The target was an ESAT-6-like protein from Mycobacteriaceae: MSLRVTADELEQHAVFADSVANQLIDRHMKLAGRMTDLLSSGWTGAGADACQAAWDEWNEGFRLMIQGLTDEAQALQLASTAYRNSDTDAATRLHDAGTQL

The starting binder was a nanobody (VHH), numbered here sequentially along its chain: QVQLVETGGGLVQPGGSLKLSCAASGSTSDILVTGWYRQAPGKQRELVATMYFNGNKKSEDSVKGRFTISRDNAKNTVYLQMNSLKPEDTAVYYCNAWDLDSPFPQYWGQGTQVTVSS

In silico complex, binder last:
Amino acid sequence: MSLRVTADELEQHAVFADSVANQLIDRHMKLAGRMTDLLSSGWTGAGADACQAAWDEWNEGFRLMIQGLTDEAQALQLASTAYRNSDTDAATRLHDAGTQL
Amino acid sequence: QVQLVETGGGLVQPGGSLKLSCAASGSTSDILVTGWYRQAPGKQRELVATMYFNGNKKSEDSVKGRFTISRDNAKNTVYLQMNSLKPEDTAVYYCNAWDLDSPFPQYWGQGTQVTVSS
Repeated sequence: MSLRVTADELEQHAVFADSVANQLIDRHMKLAGRMTDLLSSGWTGAGADACQAAWDEWNEGFRLMIQGLTDEAQALQLASTAYRNSDTDAATRLHDAGTQL
Repeated sequence: QVQLVETGGGLVQPGGSLKLSCAASGSTSDILVTGWYRQAPGKQRELVATMYFNGNKKSEDSVKGRFTISRDNAKNTVYLQMNSLKPEDTAVYYCNAWDLDSPFPQYWGQGTQVTVSS
């Protein structure tokens, strides 16, 4: 299989990563609402403390995952832009070389 | 800490328009999502529109085509443009913000009343 990529494919992957981030945010919002209800319900004890700690750890992991997805989307968009500029420059040089002959 | 203040509510006739503002102040740089919710008397609070940190946005089906969320980053303000208002849109409208700091604190404004009546 060829390993060549296009600027359009890179942009499509960037849009997909942003879409995944938004979908994960939507699902997290629903989960956070349920977890807030549970943890503010008056539930106490070692189990509630462990649940609170796990929820805090999950939130930190979620934050890092969203930052990672948006960083990747930005990197893919920048690569797509750079790839288009390089292809344009190459096409321009080929055109110029042809007219100079 | 983020403080949210809603403005722009009021009394409007059916078919009219209003533009709500949600001005954010404080530590606003990490806001992940801003949303508009509404709560009619005797009903549960419901989400009507969402603005994501990456600029994506959506309006929920109940208001799709009539309500549009937008943002002015220079003013730290999110707007809800409400067109073709109906009596069933009568509610207290709240803005909400989530930030990425852990834990996820949710910030709510105090709400602004929208009344659609003849």

The site lay on the target's helices, where hydrophobic Ile25, Met29 and Ile66 sat among polar residues. The binder's CDR1 met target Met29 through Val33. In CDR2, Tyr52 lay against target Asn22, Ile25 and Asp26, Phe53 covered Ile25, Ile66 and Thr70, and Lys58 formed a salt bridge with Asp26. In CDR3, Trp98 rested on target His28, Met29 and Ala32, and Leu100 on Arg63. All structures and binding effects here are model predictions, not experimental findings.

Each step modified the parent, meaning the best design up to that point. In the first, threonine in place of Ser102 left predicted binding essentially as it was. This CDR3 serine had no stable contact, and threonine only grazed target Asp56 and Asn59, so the extra methyl group apparently found little to do. The parent was kept.

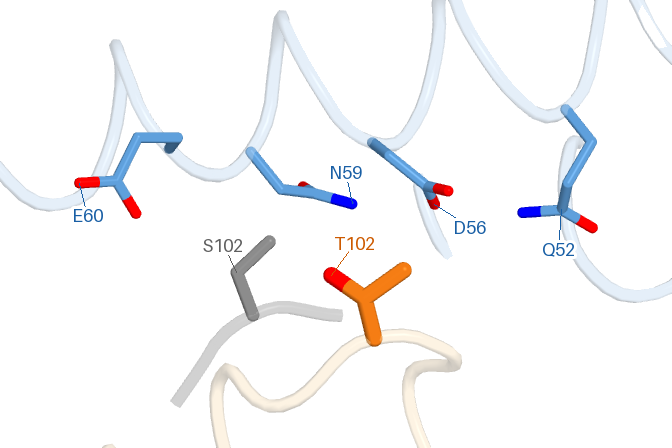
Threonine in place of Ser102 near target Asp56 and Asn59, with the old side chain gray, the new one orange and target residues blue. Here and below, any dashes link polar atoms that lie close in one sampled model; the text goes by what most predictions agree on, which may be fewer bonds.

With glutamate in place of Lys58 and phenylalanine in place of Trp98, the binder was predicted to grip about as tightly as the parent. Glu58 gave up the salt bridge to target Asp26, while Phe98 retained the tryptophan's contacts with His28, Met29 and Ala32. Either both substitutions mattered little or their effects cancelled. Neither was retained at this step.

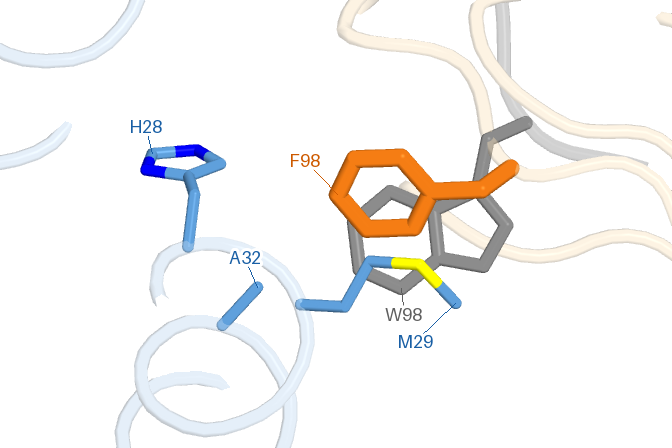
Phenylalanine in place of Trp98, with target His28, Met29 and Ala32.

Valine in place of Phe53, together with threonine in place of Phe104, gave predicted engagement comparable to the parent's. Val53 only brushed target Ile25 and Ile66, and Thr104 lost the ring's contact with His28. Giving up both rings at no evident cost suggested that neither carried much of the interface. The parent stayed.

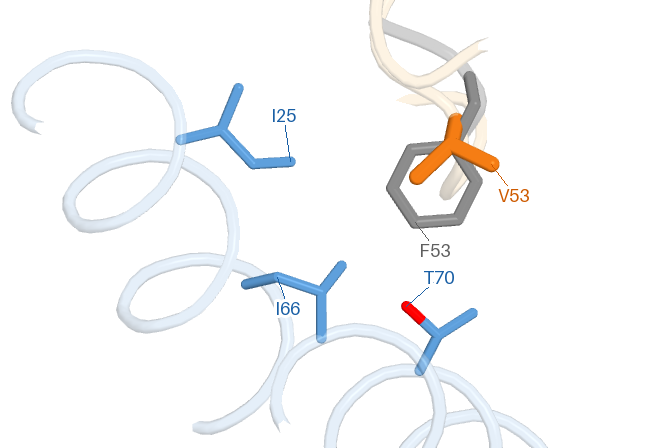
Valine in place of Phe53, with target Ile25, Ile66 and Thr70.

Isoleucine in place of Val33 raised predicted affinity sharply. Valine had reached only target Met29, whereas isoleucine, one carbon larger, reached Ile25 as well. The pose shifted, and the binder's framework Tyr37 came to lie against target Met29 and Gly33, with a hydrogen bond to the Met29 backbone. The binder's Asn54 and Asn56 loosened their hold on target Asn22. A better hydrophobic fit and the added framework contact probably outweighed that loss. This variant became the parent.

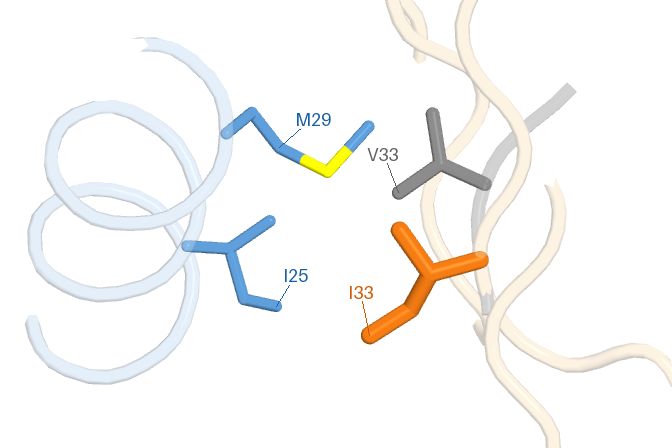
Isoleucine in place of Val33, with target Ile25 and Met29.

With tryptophan in place of Asn96, binding was expected to fall far below the parent's. The asparagine, at the base of CDR3, had just touched target Met29. The variant could not be placed reliably on the target, so crowding by the large indole ring was only a plausible explanation. Asn96 was kept.

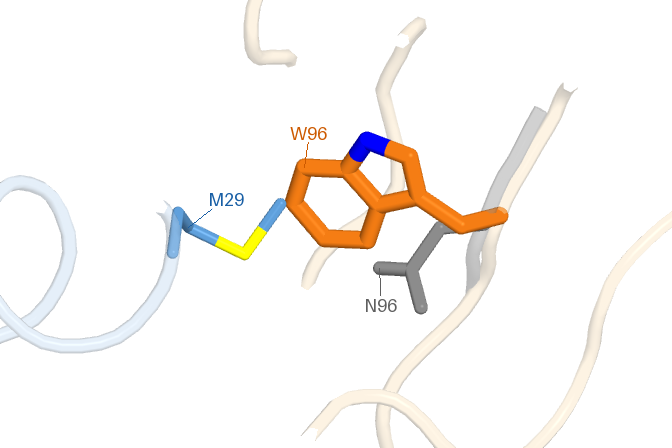
Tryptophan in place of Asn96 near target Met29, with the variant laid onto the parent's pose.

A variant with glutamate in place of Thr34 and asparagine in place of Tyr52 ranked far below the parent for predicted binding. Thr34 had skimmed target Met29, and Tyr52 had covered Asn22 and Ile25. No dependable pose emerged. A charge near the methionine or the loss of the aromatic surface could have been responsible, and the pair was discarded.

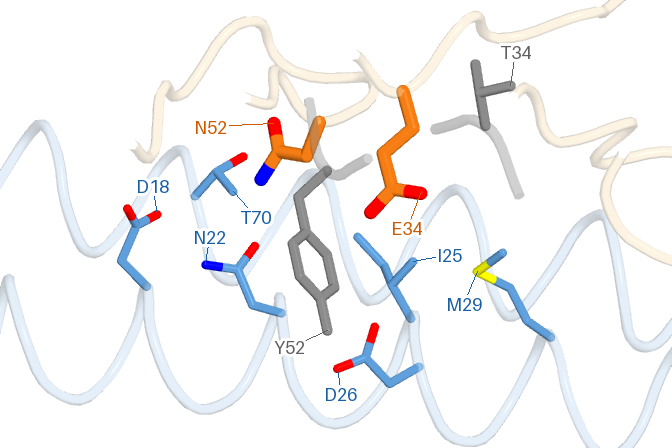
Asparagine in place of Tyr52 and glutamate in place of Thr34, with target Asn22, Ile25, Asp26 and Met29.

Serine in place of Gly35, combined with isoleucine in place of Leu100, greatly reduced predicted binding. Gly35 had sat at the edge of target Met29, while Leu100 had leaned on Arg63 and made backbone hydrogen bonds to Arg63 and Gln67. The variant's placement was again uncertain. Serine may have lacked room, or isoleucine's branching near the backbone may have disturbed those bonds. Both were dropped.

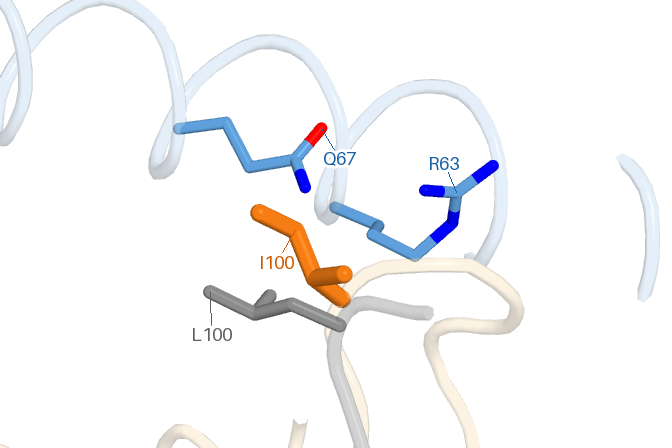
Isoleucine in place of Leu100 near target Arg63 and Gln67, with the variant laid onto the parent's pose.

With serine in place of Asn56 and phenylalanine in place of Trp98, the binder was predicted to grip more tightly than the parent. Position 56 touched target Asn22 only lightly either way. Trp98 had contacted target His28, Met29 and Asn59, whereas Phe98 lay against His28, Asn59, Phe62 and Arg63. The binder's Arg45 gained target Thr36, and its Thr50 gained Met29 as Ile33 lost that contact. The smaller ring may have seated better between the helices, but this step did not isolate it, and its earlier pairing with Glu58 had been neutral. Both substitutions were carried forward.

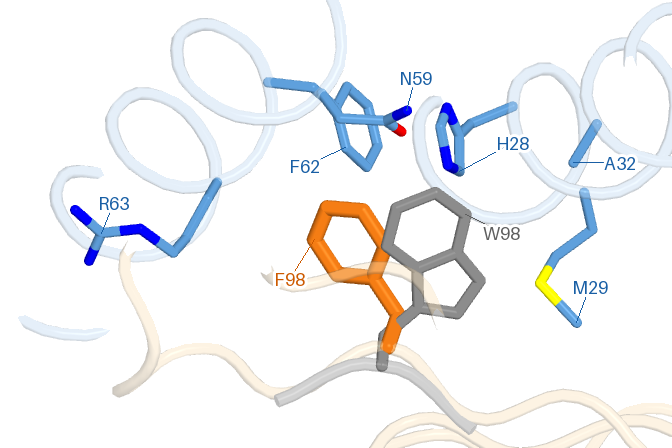
Phenylalanine in place of Trp98, with target His28, Met29, Asn59, Phe62 and Arg63.

Glycine in place of Asp101 left predicted engagement far weaker than the parent's. The aspartate had made only marginal contact with target Arg63 and Gln67, and glycine made none that held. The pose shifted, and the binder's Tyr37 lost target Met29 and Gly33, despite new CDR2 hydrogen bonds to Asn22. Asp101 may have shaped CDR3 or offered a useful negative charge near the arginine, and it was retained.

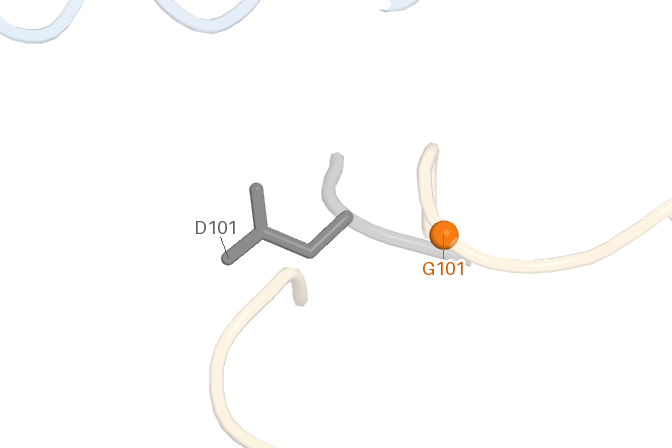
Glycine in place of Asp101, with the parent laid onto the new pose and no target residue close enough to draw.

Tyrosine in place of Asn54 lowered predicted affinity steeply. This CDR2 asparagine had only brushed target Asn22, and the variant had no trustworthy pose. The contacts did not explain so large a loss, though the loop may have needed asparagine to hold its turn. The parent was unchanged.

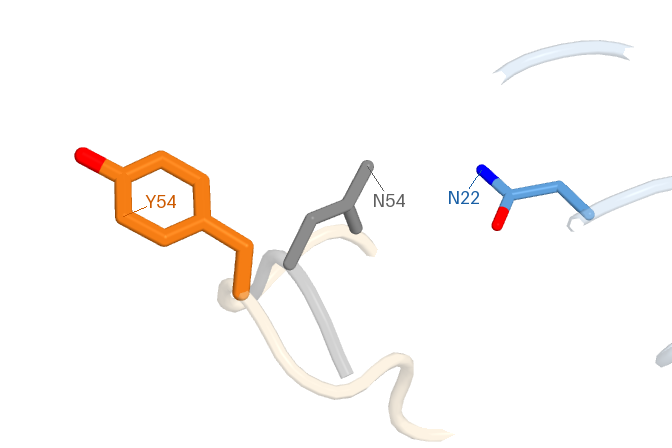
Tyrosine in place of Asn54 near target Asn22, with the variant laid onto the parent's pose.

With leucine in place of Phe98 and asparagine in place of Asp101, binding was expected to drop far below the parent's. Leu98 contacted target His28 and Met29 but lost Asn59, Phe62 and Arg63, and Asn101 had no lasting contact. The binder's framework also lost contacts with target Lys30, Thr36 and Asp37. Removing either the ring or the charge could have accounted for this, and neither substitution was kept.

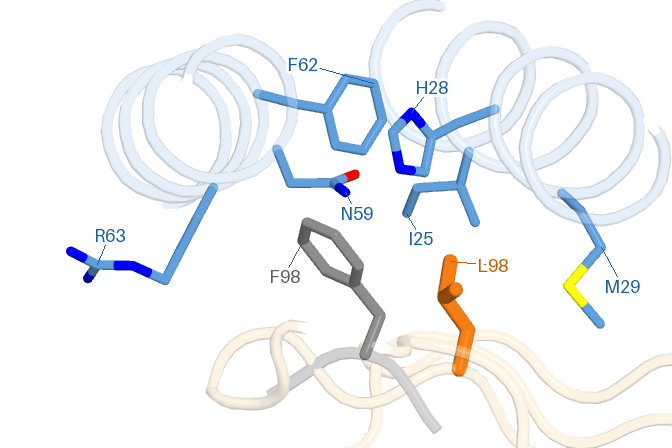
Leucine in place of Phe98, with target His28, Met29, Asn59, Phe62 and Arg63.

The variant with leucine in place of Pro105 ranked below the parent for predicted binding. Proline had rested against target Asn59 and Arg63, and leucine exchanged Arg63 for Glu60. Among other losses, the binder's Leu100 gave up its backbone hydrogen bond to target Gln67, suggesting that the rigid proline had helped position CDR3. Pro105 stayed.

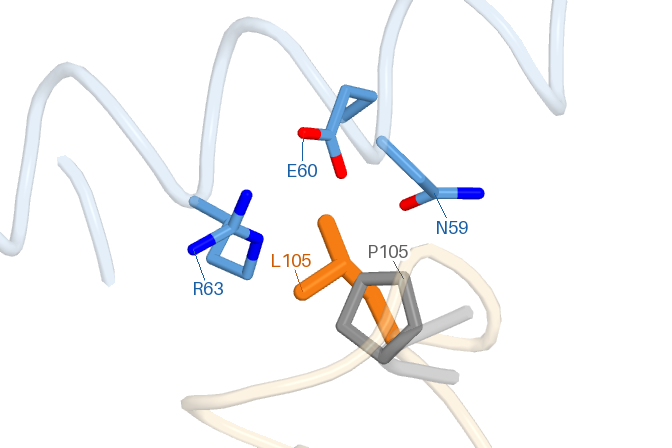
Leucine in place of Pro105, with target Asn59, Glu60 and Arg63.

Alanine in place of Asp101 cut predicted binding heavily. The light contacts with target Arg63 and Gln67 disappeared, and the binder adopted a different pose. Since alanine fared as poorly as glycine, extra backbone flexibility was unlikely to be the whole explanation. The aspartate side chain itself seemed to matter, and it was kept.

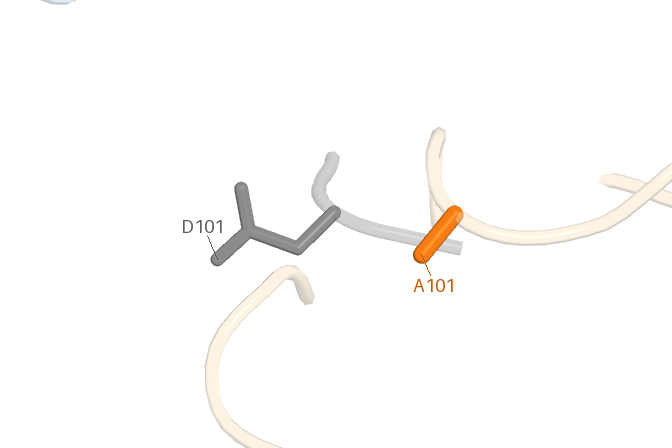
Alanine in place of Asp101, with the parent laid onto the new pose and no target residue close enough to draw.

With histidine in place of Ser56 and methionine in place of Asn96, the binder was predicted to grip far more loosely than the parent. Both original residues had made only slight contact. His56 now lay against target Asp18 and hydrogen-bonded to Asn22, and Met96 pressed against Met29. These gains came in a different pose, however, so the larger side chains may have displaced a better overall fit. Both were discarded.

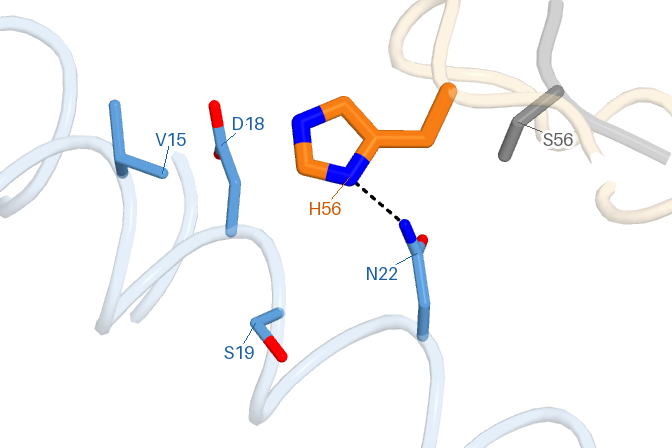
Histidine in place of Ser56, with target Asp18 and Asn22.

Phenylalanine in place of Leu100 reduced predicted engagement relative to the parent. The ring kept leucine's contacts with target Arg63 and Ile66 and the backbone hydrogen bond to Arg63, but the bond to Gln67 was lost. The binder's Arg45, Phe53 and Pro105 each lost a contact too. The bulkier side chain probably fitted less well, and Leu100 remained.

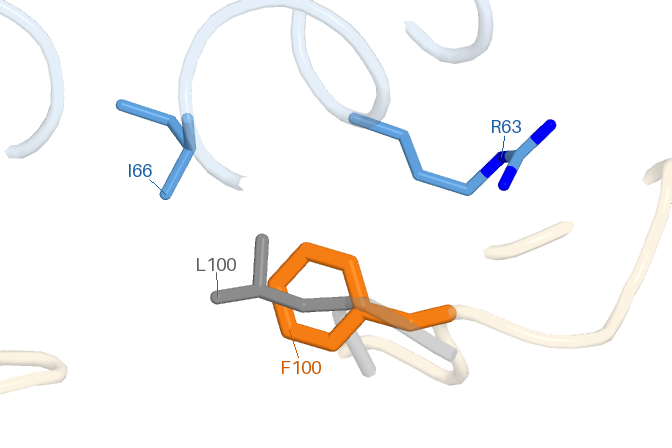
Phenylalanine in place of Leu100, with target Arg63 and Ile66.

Valine in place of Phe53, together with threonine in place of Lys57, raised predicted affinity. Phe53 had rested on target Ile25 and Thr70, whereas valine only skimmed these and Ile66. Position 57 had no stable contact before or after. Elsewhere, the binder's Ile33 regained target Met29, Ser56 hydrogen-bonded to Asn22, and Asp101 hydrogen-bonded to Gln67. A close approach between binder Lys58 and target Lys30, both positive, also disappeared. The binder may have settled more comfortably, but neither substitution could be credited alone, particularly as Val53 had earlier been part of a neutral pair. Both were kept.

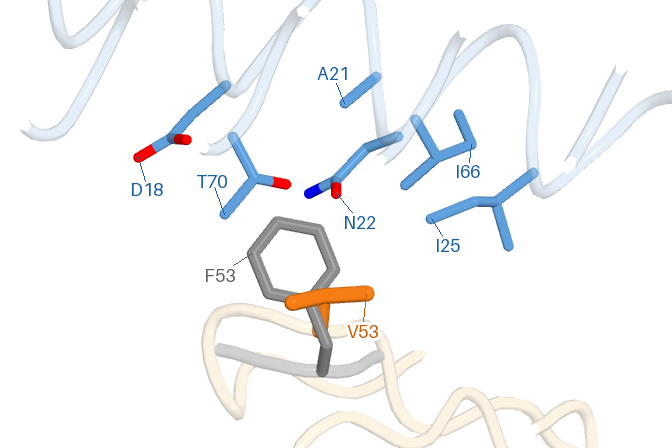
Valine in place of Phe53, with target Ile25, Ile66 and Thr70.

That variant was the best design overall. It carried Ile33, Val53, Ser56, Thr57 and Phe98, and ranked far above the start for predicted binding, with a confidently modelled interface.

Final sequence: QVQLVETGGGLVQPGGSLKLSCAASGSTSDILITGWYRQAPGKQRELVATMYVNGSTKSEDSVKGRFTISRDNAKNTVYLQMNSLKPEDTAVYYCNAFDLDSPFPQYWGQGTQVTVSS

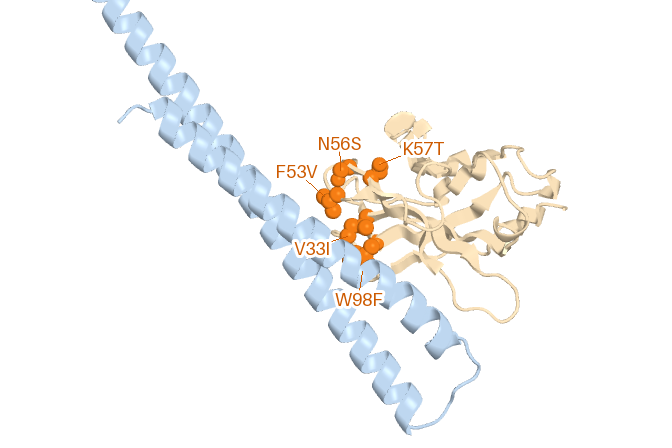
The final complex, with the target pale blue, the binder pale orange and the side chains that differ from the start shown as orange spheres.

Overall, the predictions favored a closely fitted hydrophobic center around target Ile25, Met29 and Phe62. Isoleucine at binder position 33 reached all three and was the only substitution to give a gain on its own. Framework Tyr37 and Leu47, along with Thr50, surrounded target Met29. In CDR3, the preferred combination was an aromatic Phe98 against target His28 and Phe62, Leu100 with its backbone bonded to Arg63 and Gln67, an acidic Asp101 and a rigid Pro105.

Around that center, the favored design matched the target's polar groups. Binder Tyr52 and Lys58 engaged target Asp26, binder Ser56 met Asn22, binder Glu60 paired with Lys30, and binder Gln39 and Trp108 hydrogen-bonded to Asp37 and Thr36, respectively. Most of these were not tested individually. Binder positions 53, 102 and 104 appeared tolerant of the changes tried.

The predictions argued against large side chains at binder positions 54 and 96, an aromatic ring at 100, and the loss of Asp101 or Pro105. Changes at binder positions 34, 35 and 52 also called for caution, though they were tried only in pairs. Light contact did not mean that a residue was free to change, and new local contacts were worth little when the fit of the whole binder suffered.